# Reading an interface on an acyl-CoA thioester hydrolase

## The two sequences

The target is an acyl-CoA thioester hydrolase from Celerinatantimonas, possibly only one domain of it. Enzymes of this kind split the thioester bond that links an acyl group to coenzyme A. The binder is a minibinder of 94 residues.

Target: MAQLTLRVYYEDTDAGGIVYHANHLKYMERGRTEMLRDLGYEQDVLMAEGLAFVASEVNIKYHHPARFNELLTVTTEIEKLRRVGILFHQSIHNQALKLIASADVMIASIDPNLMKPKVIPAKMKEVFQRAL

Starting binder: SDFDKIYNEAEKIVEEARGDIEEFKKRLRKLLYKVVRVELRERGEKLSEKKIKKIAEKSLKILAKAYAGGISFNKLVVKMYFLVLDYIDESLAD

This is the structural model for those sequences.
């Protein structure tokens, strides 16, 4: 389980100060990026080495609006580890512990030069398995 | 590798089926048996032939629907591995 704290800025909101629905996906992407970083994986280095992670499916639910200047916590968990993919469960809460959004995010591991699925390297899979 | 062989076989099935859902199902069924057996072997697990068939048929039903709905080939392959492993896990938990 990994957590990323971020603040809602005006750039993230509509005219009413409510976070536009697409920006929850951006927050979740940051959460996954930082989780991989904490596990020792810089994605630009991985890409240079012929491995990338891309979203294949996203199932998101919006439970409560997030507002300008709220402090949000993105929680990221690896739910399932597969041959050529990772299923993440992610949630966003505000500082009052209200559930803002939740999602199951299916990430495919790919070769970015061939744009086809690539088996997750064994050493990396071991690191991810310990994070389950 | 087993993955590369399975990927290439799946690609041939999609190319040769040419959108024919029944031809796709017929050929993918055979591949799914292979995928289930390979994944069980890699985990050191065993299931009865009846359970292997059930996993393959449950996976096929969903994959055929996705194929009919126009899923891209690479997403189809990723989905195949998620479904097969989900159903293996289900069967081992029984």
């Amino acid at each position: 389980m990994a957590q990323l704290t971020l603040r809602v800025y005006y750039e993230d909101t509509d005219a009413g100060g409510i976070v536009y629905h697409a920006n929850h996906l951006k927050y979740m992407e940051r959460g996954r990026t930082e989780m991989l970083r904490d596990l020792g994986y810089e994605q630009d280095v991985l890409m240079a080495e012929g491995l990338a992670f891309v979203a294949s499916e996203v199932n998101i639910k919006y439970h409560h609006p997030a507002r300008f200047n709220e402090l949000l916590t993105v929680t990221t968990e690896i739910e399932k580890l597969r041959r050529v993919g990772i299923l993440f469960h992610q949630s966003i809460h505000n500082q009052a512990l209200k559930l803002i959004a939740s999602a199951d995010v299916m990430i495919a591991s790919i070769d970015p030069n061939l744009m086809k699925p690539k088996v997750i390297p064994a050493k990396m899979k071991e690191v991810f398995q310990r994070a389950l | 590798s087993d993955f590369d062989k399975i990927y290439n076989e799946a690609e041939k099935i999609v190319e040769e089926a040419r959108g024919d859902i029944e031809e796709f199902k017929k050929r993918l069924r055979k591949l799914l048996y292979k995928v289930v057996r390979v994944e069980l072997r890699e985990r050191g697990e065993k299931l009865s032939e009846k359970k292997i068939k059930k996993i393959a048929e449950k996976s096929l039903k969903i994959l055929a629907k996705a194929y009919a709905g126009g899923i891209s080939f690479n997403k189809l392959v990723v989905k195949m591995y998620f479904l097969v492993l989900d159903y293996i896990d289900e069967s081992l938990a029984d």

Every structure and binding effect described here was calculated; none was measured in a laboratory.

## The site

The modelled site is mostly strand, with a loop at target Arg83 and Val84. It mixes two characters. Target Ile86, Leu87, Met106, Ala108, Pro117 and Val119 offer greasy surface, while Lys80, Arg82, Arg83 and Lys116 bring positive charge, and Glu57 adds a negative one.

The starting binder meets it mainly with helix 4. There Phe82 packs among target Arg82, Gly85, Ile86, Leu87 and Met106, and Tyr81 lies against Arg83 and Val84. Asp86 and Asp89 form salt bridges with the positive residues, and Lys79 pairs with Glu57. Helix 1 adds Phe3 and Tyr7 near Pro117, and helix 2 adds Glu39, which pairs with Arg83.

Each mutant below is compared with the running best, which at first is the starting binder.

## Helix 4 against the central strands

Q: Binder Leu85, on helix 4, packs on target Arg82. What does Leu85Met do?

A: This mutant is predicted to bind better, and it becomes the running best. Met85 still packs on Arg82, so the contact list barely distinguishes the two. One possible reason is that methionine's unbranched, flexible chain settles more easily along the long arginine.

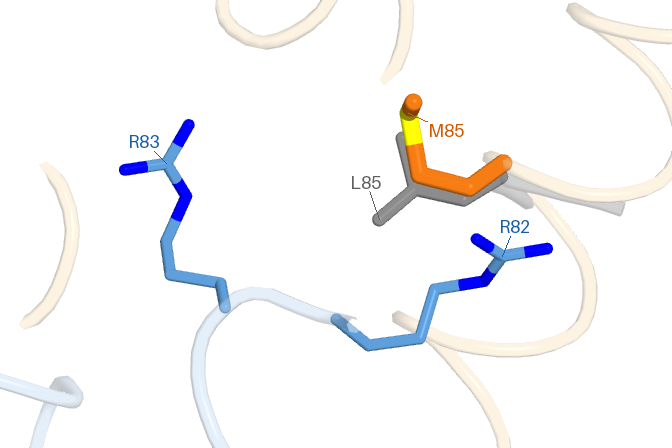
Close-up of Leu85Met, with the old side chain gray, the new one orange, and target residues Arg82 and Arg83 blue. Each close-up shows one of several predicted models, with close polar atoms joined by dashes; the description keeps to bonds found in a majority of the models.

Q: The next mutant combines Phe3Leu on helix 1 with Phe82Asp on helix 4. Phe3 packs on target Val84, Pro117 and Val119; Phe82 fills the patch around Gly85, Ile86, Leu87 and Met106, beside Arg82. How does the pair fare?

A: It underperforms in silico by a wide margin, and the running best stays. The model gives no trustworthy placement for either new side chain, so there are no contacts to compare. A charged aspartate probably suits a largely greasy patch poorly, but the pair cannot show how much each substitution contributes.

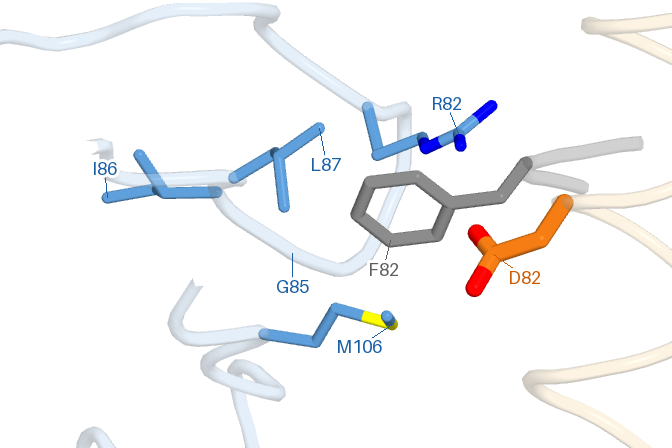
Close-up of Phe82Asp, with target residues Arg82, Gly85, Ile86, Leu87 and Met106.

Q: Phe82Tyr keeps the aromatic ring in that same patch and adds a hydroxyl. Is that a small change?

A: Not in the prediction: the mutant is expected to bind far worse, and is set aside. Yet Tyr82 keeps every packing contact of Phe82 and gains hydrogen bonds to the backbone of target Ile86 and Ile107. Elsewhere, Lys75 no longer packs on Ser56, nor Asp86 on Lys80. These modest losses don't clearly explain so large a drop; the cost of burying a polar hydroxyl is one possibility.

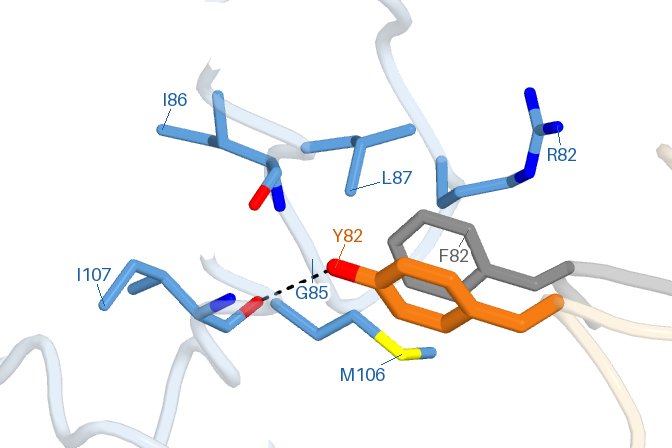
Close-up of Phe82Tyr, with target residues Arg82, Gly85, Ile86, Leu87, Met106 and Ile107.

## Helix 1 and the charged rim

Q: Two neighbours on helix 1 change together: Phe3Arg and Asp4Ala. Phe3 packs on target Val84, Pro117 and Val119, while Asp4 only grazes Lys116. What follows?

A: The modelled interaction gets much weaker, and the running best is unchanged. Neither new residue is placed reliably. Arginine brings positive charge to a spot with greasy contacts and a target lysine nearby, a likely handicap, though the loss of Asp4 may also matter.

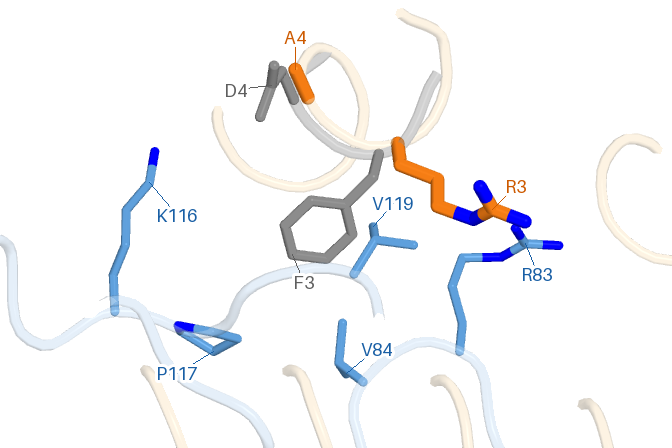
Close-up of Phe3Arg and Asp4Ala, laid onto the earlier design's pose, with target residues Arg83, Val84, Lys116, Pro117 and Val119.

Q: Consider Glu42Asp on helix 2 with Lys79Tyr on helix 4. Glu42 sits at the fringe, just reaching target Arg83, and Lys79 holds a salt bridge with target Glu57. Does the pair help or hurt?

A: It is expected to hurt, and badly, so neither substitution is carried forward. The new contacts can't be read with confidence. Tyrosine has no charge with which to answer Glu57, which may account for part of the fall; the share due to Glu42Asp is unknown.

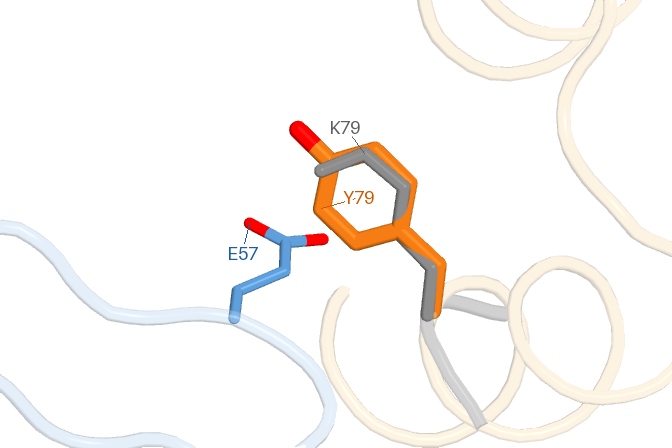
Close-up of Lys79Tyr, laid onto the earlier design's pose, with target residue Glu57.

## Aromatic residues on helices 4 and 1

Q: Now Tyr81Ile and Phe82Trp arrive together. Tyr81 packs on target Arg83 and Val84, and Phe82 occupies the central patch. What does trading one ring away and enlarging the other do?

A: This mutant is predicted to bind worse, and the running best holds. Trp82 keeps the contacts of Phe82 and adds Lys80, but Ile81 reaches only Val84. Three neighbouring contacts also go: Lys75 with Ser56, Val78 with Ala108, and the Lys79 salt bridge with Glu57. The larger ring may disturb its surroundings, though the two substitutions can't be separated.

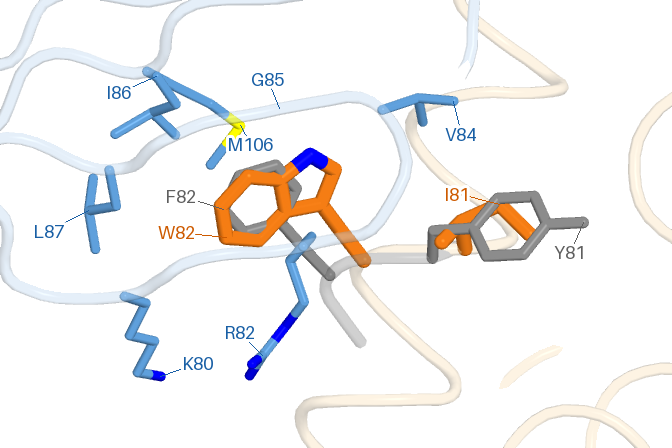
Close-up of Phe82Trp and Tyr81Ile, with target residues Lys80, Arg82, Val84, Gly85, Ile86, Leu87 and Met106.

Q: Phe3Trp puts a bigger aromatic on helix 1, where Phe3 touches target Val84, Pro117 and Val119. Does more ring mean more binding?

A: The computation says no: affinity is expected to be greatly reduced, and Phe3 stays. Trp3 has no dependable modelled position. Its extra bulk may not fit where phenylalanine does.

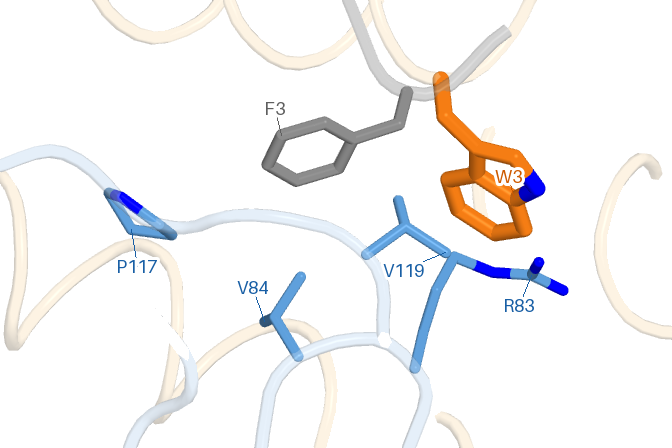
Close-up of Phe3Trp, laid onto the earlier design's pose, with target residues Arg83, Val84, Pro117 and Val119.

## Polar positions along helix 4

Q: Asp86 packs on target Lys80 and forms salt bridges with Lys80 and Arg82. Asp86Asn has nearly the same size but no charge. How much does the charge count?

A: A great deal, by this prediction: the mutant is far worse than the running best and is dropped. Asn86 still hydrogen-bonds to Lys80 and Arg82, while Lys75 loses its packing on Ser56. The likely reason is that a neutral side chain gives up the charge attraction to two positive residues.

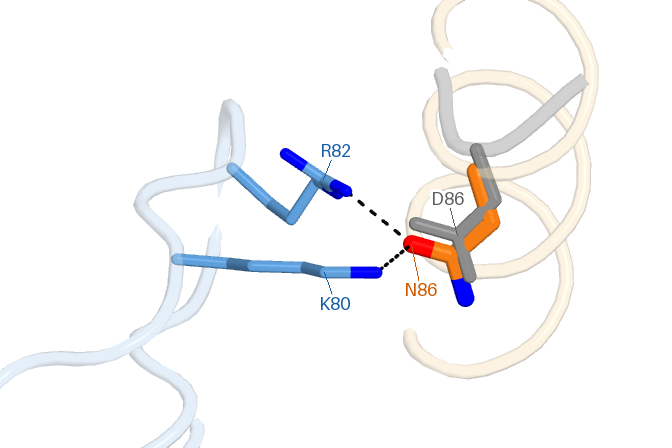
Close-up of Asp86Asn, with target residues Lys80 and Arg82.

Q: Tyr81Asn changes the residue that packs on target Arg83 and Val84, this time alone. Can a small polar side chain stand in for the ring?

A: It underperforms in silico, and Tyr81 remains. Asn81 hydrogen-bonds to the backbone of Arg83 and Val84 and still packs on Val84. Glu39 gains packing on Arg83 and Val77 on Pro117, while Asp86 loses its packing on Lys80. The new bonds seem not to repay the lost aromatic surface.

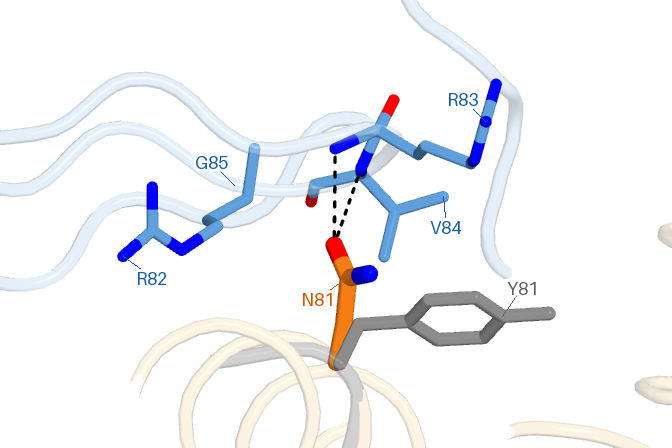
Close-up of Tyr81Asn, with target residues Arg82, Arg83, Val84 and Gly85.

Q: Asn74, also on helix 4, hydrogen-bonds to the backbone of target Met115 and packs on Pro117. What does Asn74Gly leave behind?

A: Very little, and the modelled interaction gets weaker; the running best stands. Gly74 just brushes Pro117, although Val77 now packs there. With no side chain, glycine can't keep the bond to Met115, which probably contributes to the loss.

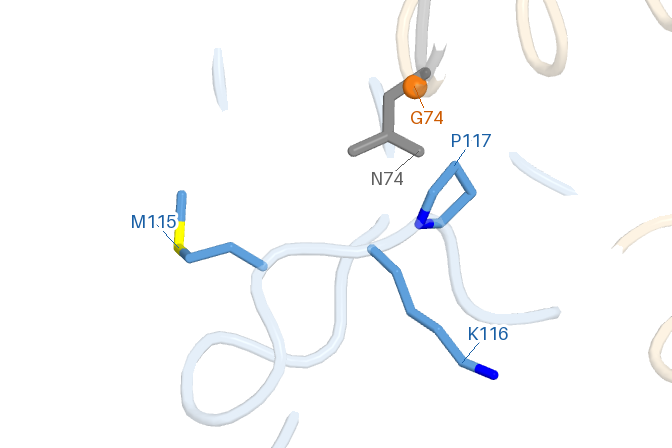
Close-up of Asn74Gly, with target residues Met115, Lys116 and Pro117.

## Rings and charges across helices 1 and 4

Q: Tyr7Trp on helix 1 comes with Asp86Glu on helix 4. Tyr7 packs on target Lys116 and Pro117; Asp86 pairs with Lys80 and Arg82. What if one ring grows and one acid lengthens?

A: The pair is predicted to bind far worse and goes no further. Neither side chain gets a reliable pose. Charge is preserved at position 86, so size or reach may be the trouble at one site or both, but nothing here tells them apart.

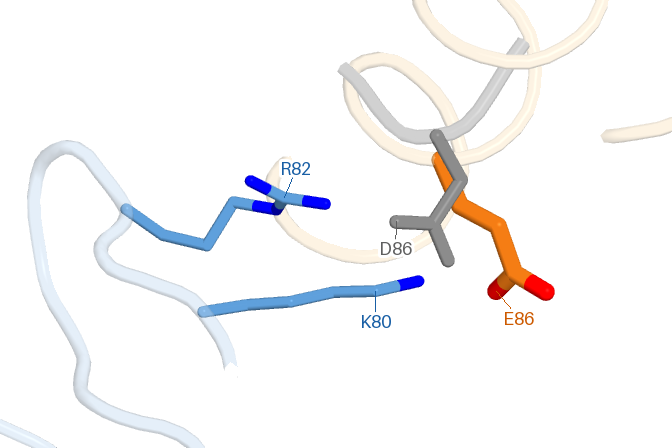
Close-up of Asp86Glu, with target residues Lys80 and Arg82.

Q: Lys79Glu and Tyr81Glu add two negative charges to helix 4. Lys79 pairs with target Glu57, and Tyr81 packs on Arg83 and Val84. What does the double change bring?

A: It is expected to reduce affinity, leaving the running best in place. Glu81 gains a salt bridge with Arg83, hydrogen bonds to the backbone of Arg83 and Val84, and packing on Arg82 and Arg83. But Glu79 now sits near Glu57, where like charges repel. On helix 1, Phe3 gives up Val84, Pro117 and Val119 for Arg83, while Tyr7 and Glu11 gain contacts with Val84 and Lys116. The effects of the two substitutions remain entangled.

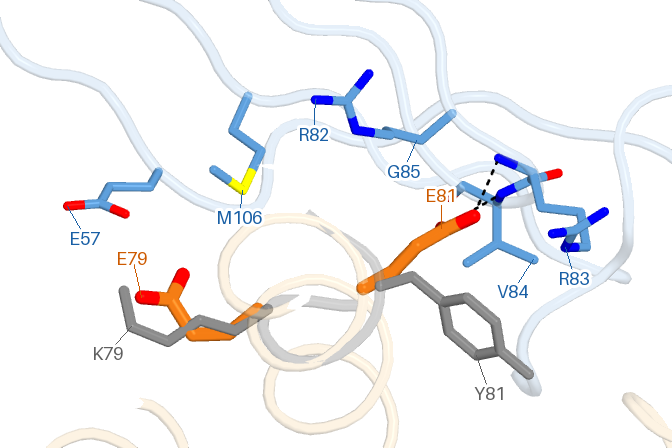
Close-up of Tyr81Glu and Lys79Glu, with target residues Glu57, Arg82, Arg83, Val84, Gly85 and Met106.

## Helix 2, away from the target

Q: Leu28Phe and Val36Ala both lie on helix 2, and neither original residue holds a steady contact with the target. Can such a pair matter?

A: It outperforms the running best in silico and replaces it, so both substitutions are carried forward. Phe28 and Ala36 don't touch the target steadily either. Val77 gains packing on Pro117 and Lys75 loses Ser56, which hardly explains the gain. An effect on the binder's own packing is possible, but the contacts can't confirm it or divide the credit.

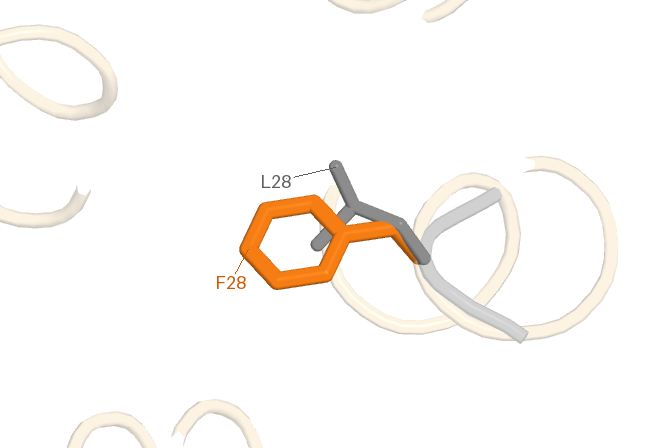
Close-up of Leu28Phe, with no target residue near enough to be drawn.

## Both ends of the interface

Q: Phe3Leu returns, now alone. Phe3 still packs on target Val84, Pro117 and Val119. Is a smaller greasy side chain enough?

A: The mutant is predicted to bind far worse, and the running best keeps Phe3. Leu3 packs on Val84, Lys118 and Val119 but no longer on Pro117. The smaller, non-aromatic side chain probably covers this surface less well.

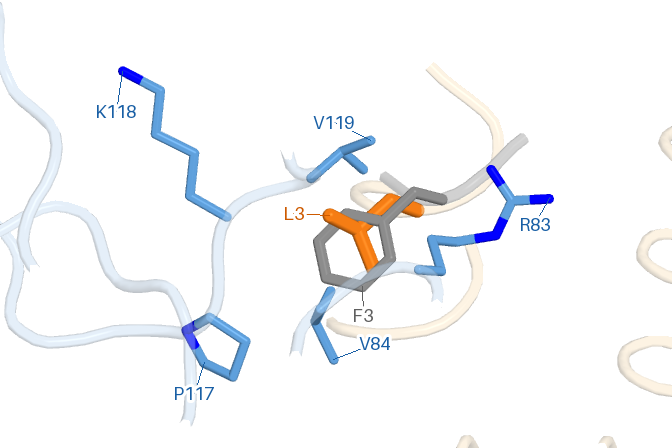
Close-up of Phe3Leu, with target residues Arg83, Val84, Pro117, Lys118 and Val119.

Q: Near the far end of helix 4, Asp89 forms a salt bridge with target Arg82. What does Asp89Glu, one carbon longer, change?

A: It is expected to enhance affinity and becomes the running best. Glu89 makes the same salt bridge, so the contact list doesn't show why. The extra reach may let the charges meet more comfortably.

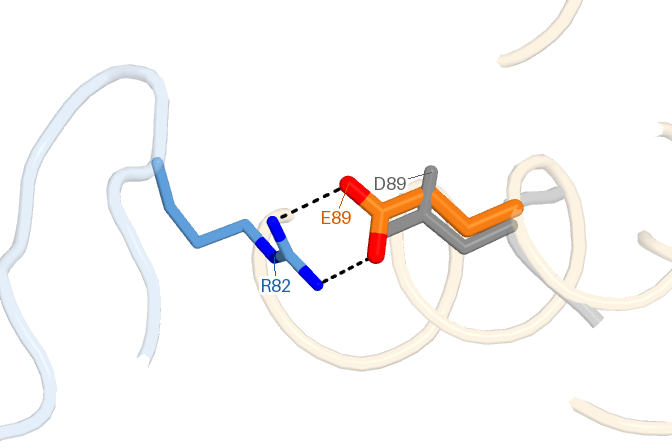
Close-up of Asp89Glu, with target residue Arg82.

Q: Phe82Arg places a long, positive side chain where Phe82 packs on target Arg82, Gly85, Ile86, Leu87 and Met106. How does the patch receive it?

A: Poorly, in the model: predicted binding is far worse, and Phe82 stays. No confident contacts can be assigned to Arg82 of the binder. Its charge probably suits neither the greasy patch nor the target's own Arg82.

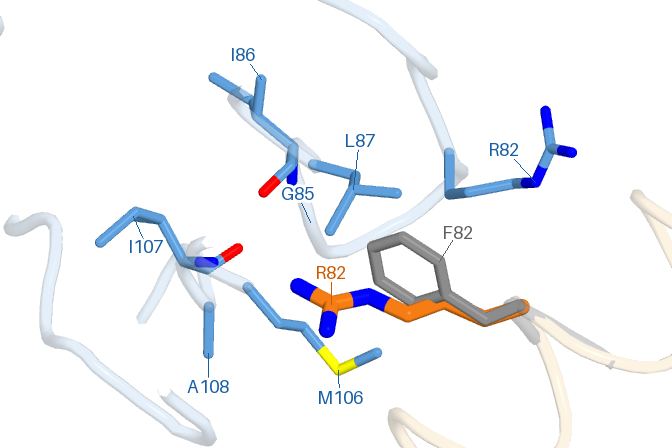
Close-up of Phe82Arg, laid onto the earlier design's pose, with target residues Arg82, Gly85, Ile86, Leu87, Met106, Ile107 and Ala108.

## The overall best

The best design carries Leu85Met, Leu28Phe, Val36Ala and Asp89Glu, and is predicted to bind far better than the starting binder. Its modelled interface keeps the original main contacts, with Glu42 now also packing on target Arg83.

Final binder: SDFDKIYNEAEKIVEEARGDIEEFKKRFRKLLYKVARVELRERGEKLSEKKIKKIAEKSLKILAKAYAGGISFNKLVVKMYFLVMDYIEESLAD

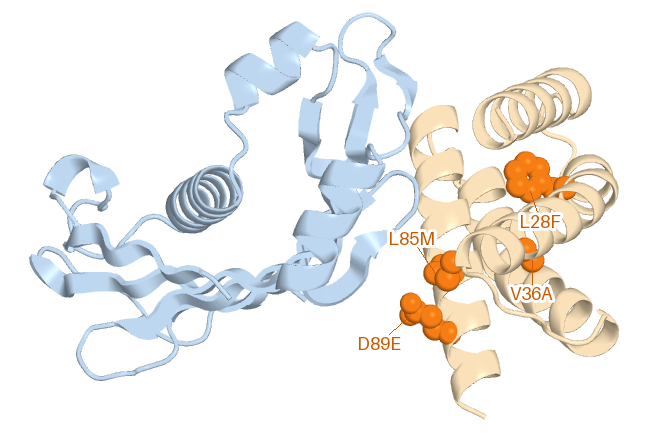
The whole final complex, target pale blue and binder pale orange, with side chains that differ from the start shown as orange spheres.

## What this target wants from a binder

The predictions favor phenylalanine at binder positions 3 and 82. At 3, leucine and tryptophan each fare far worse alone. At 82, tyrosine and arginine do too, while aspartate and tryptophan were tried only in losing pairs. Greasy contact alone isn't enough; size and polarity seem to matter as well.

Position 81 favors tyrosine against target Arg83 and Val84. Asparagine is worse alone, and isoleucine and glutamate appear only in pairs that lose. Asn74 looks worth keeping for its bond to the backbone of Met115.

The positive residues Lys80 and Arg82 call for acids. Aspartate is favored at 86, where removing the charge is costly; glutamate there remains unresolved, because it came with Tyr7Trp. At 89, glutamate is preferred to aspartate, and methionine suits 85 beside Arg82. Lys79 makes sense opposite Glu57, though its replacements were never tested alone.

What the predictions advise against is polar or charged side chains in the Phe82 patch, loss of charge at 86, and changes of size at Phe3. They also suggest that residues away from the target can matter, even when the contacts don't say why.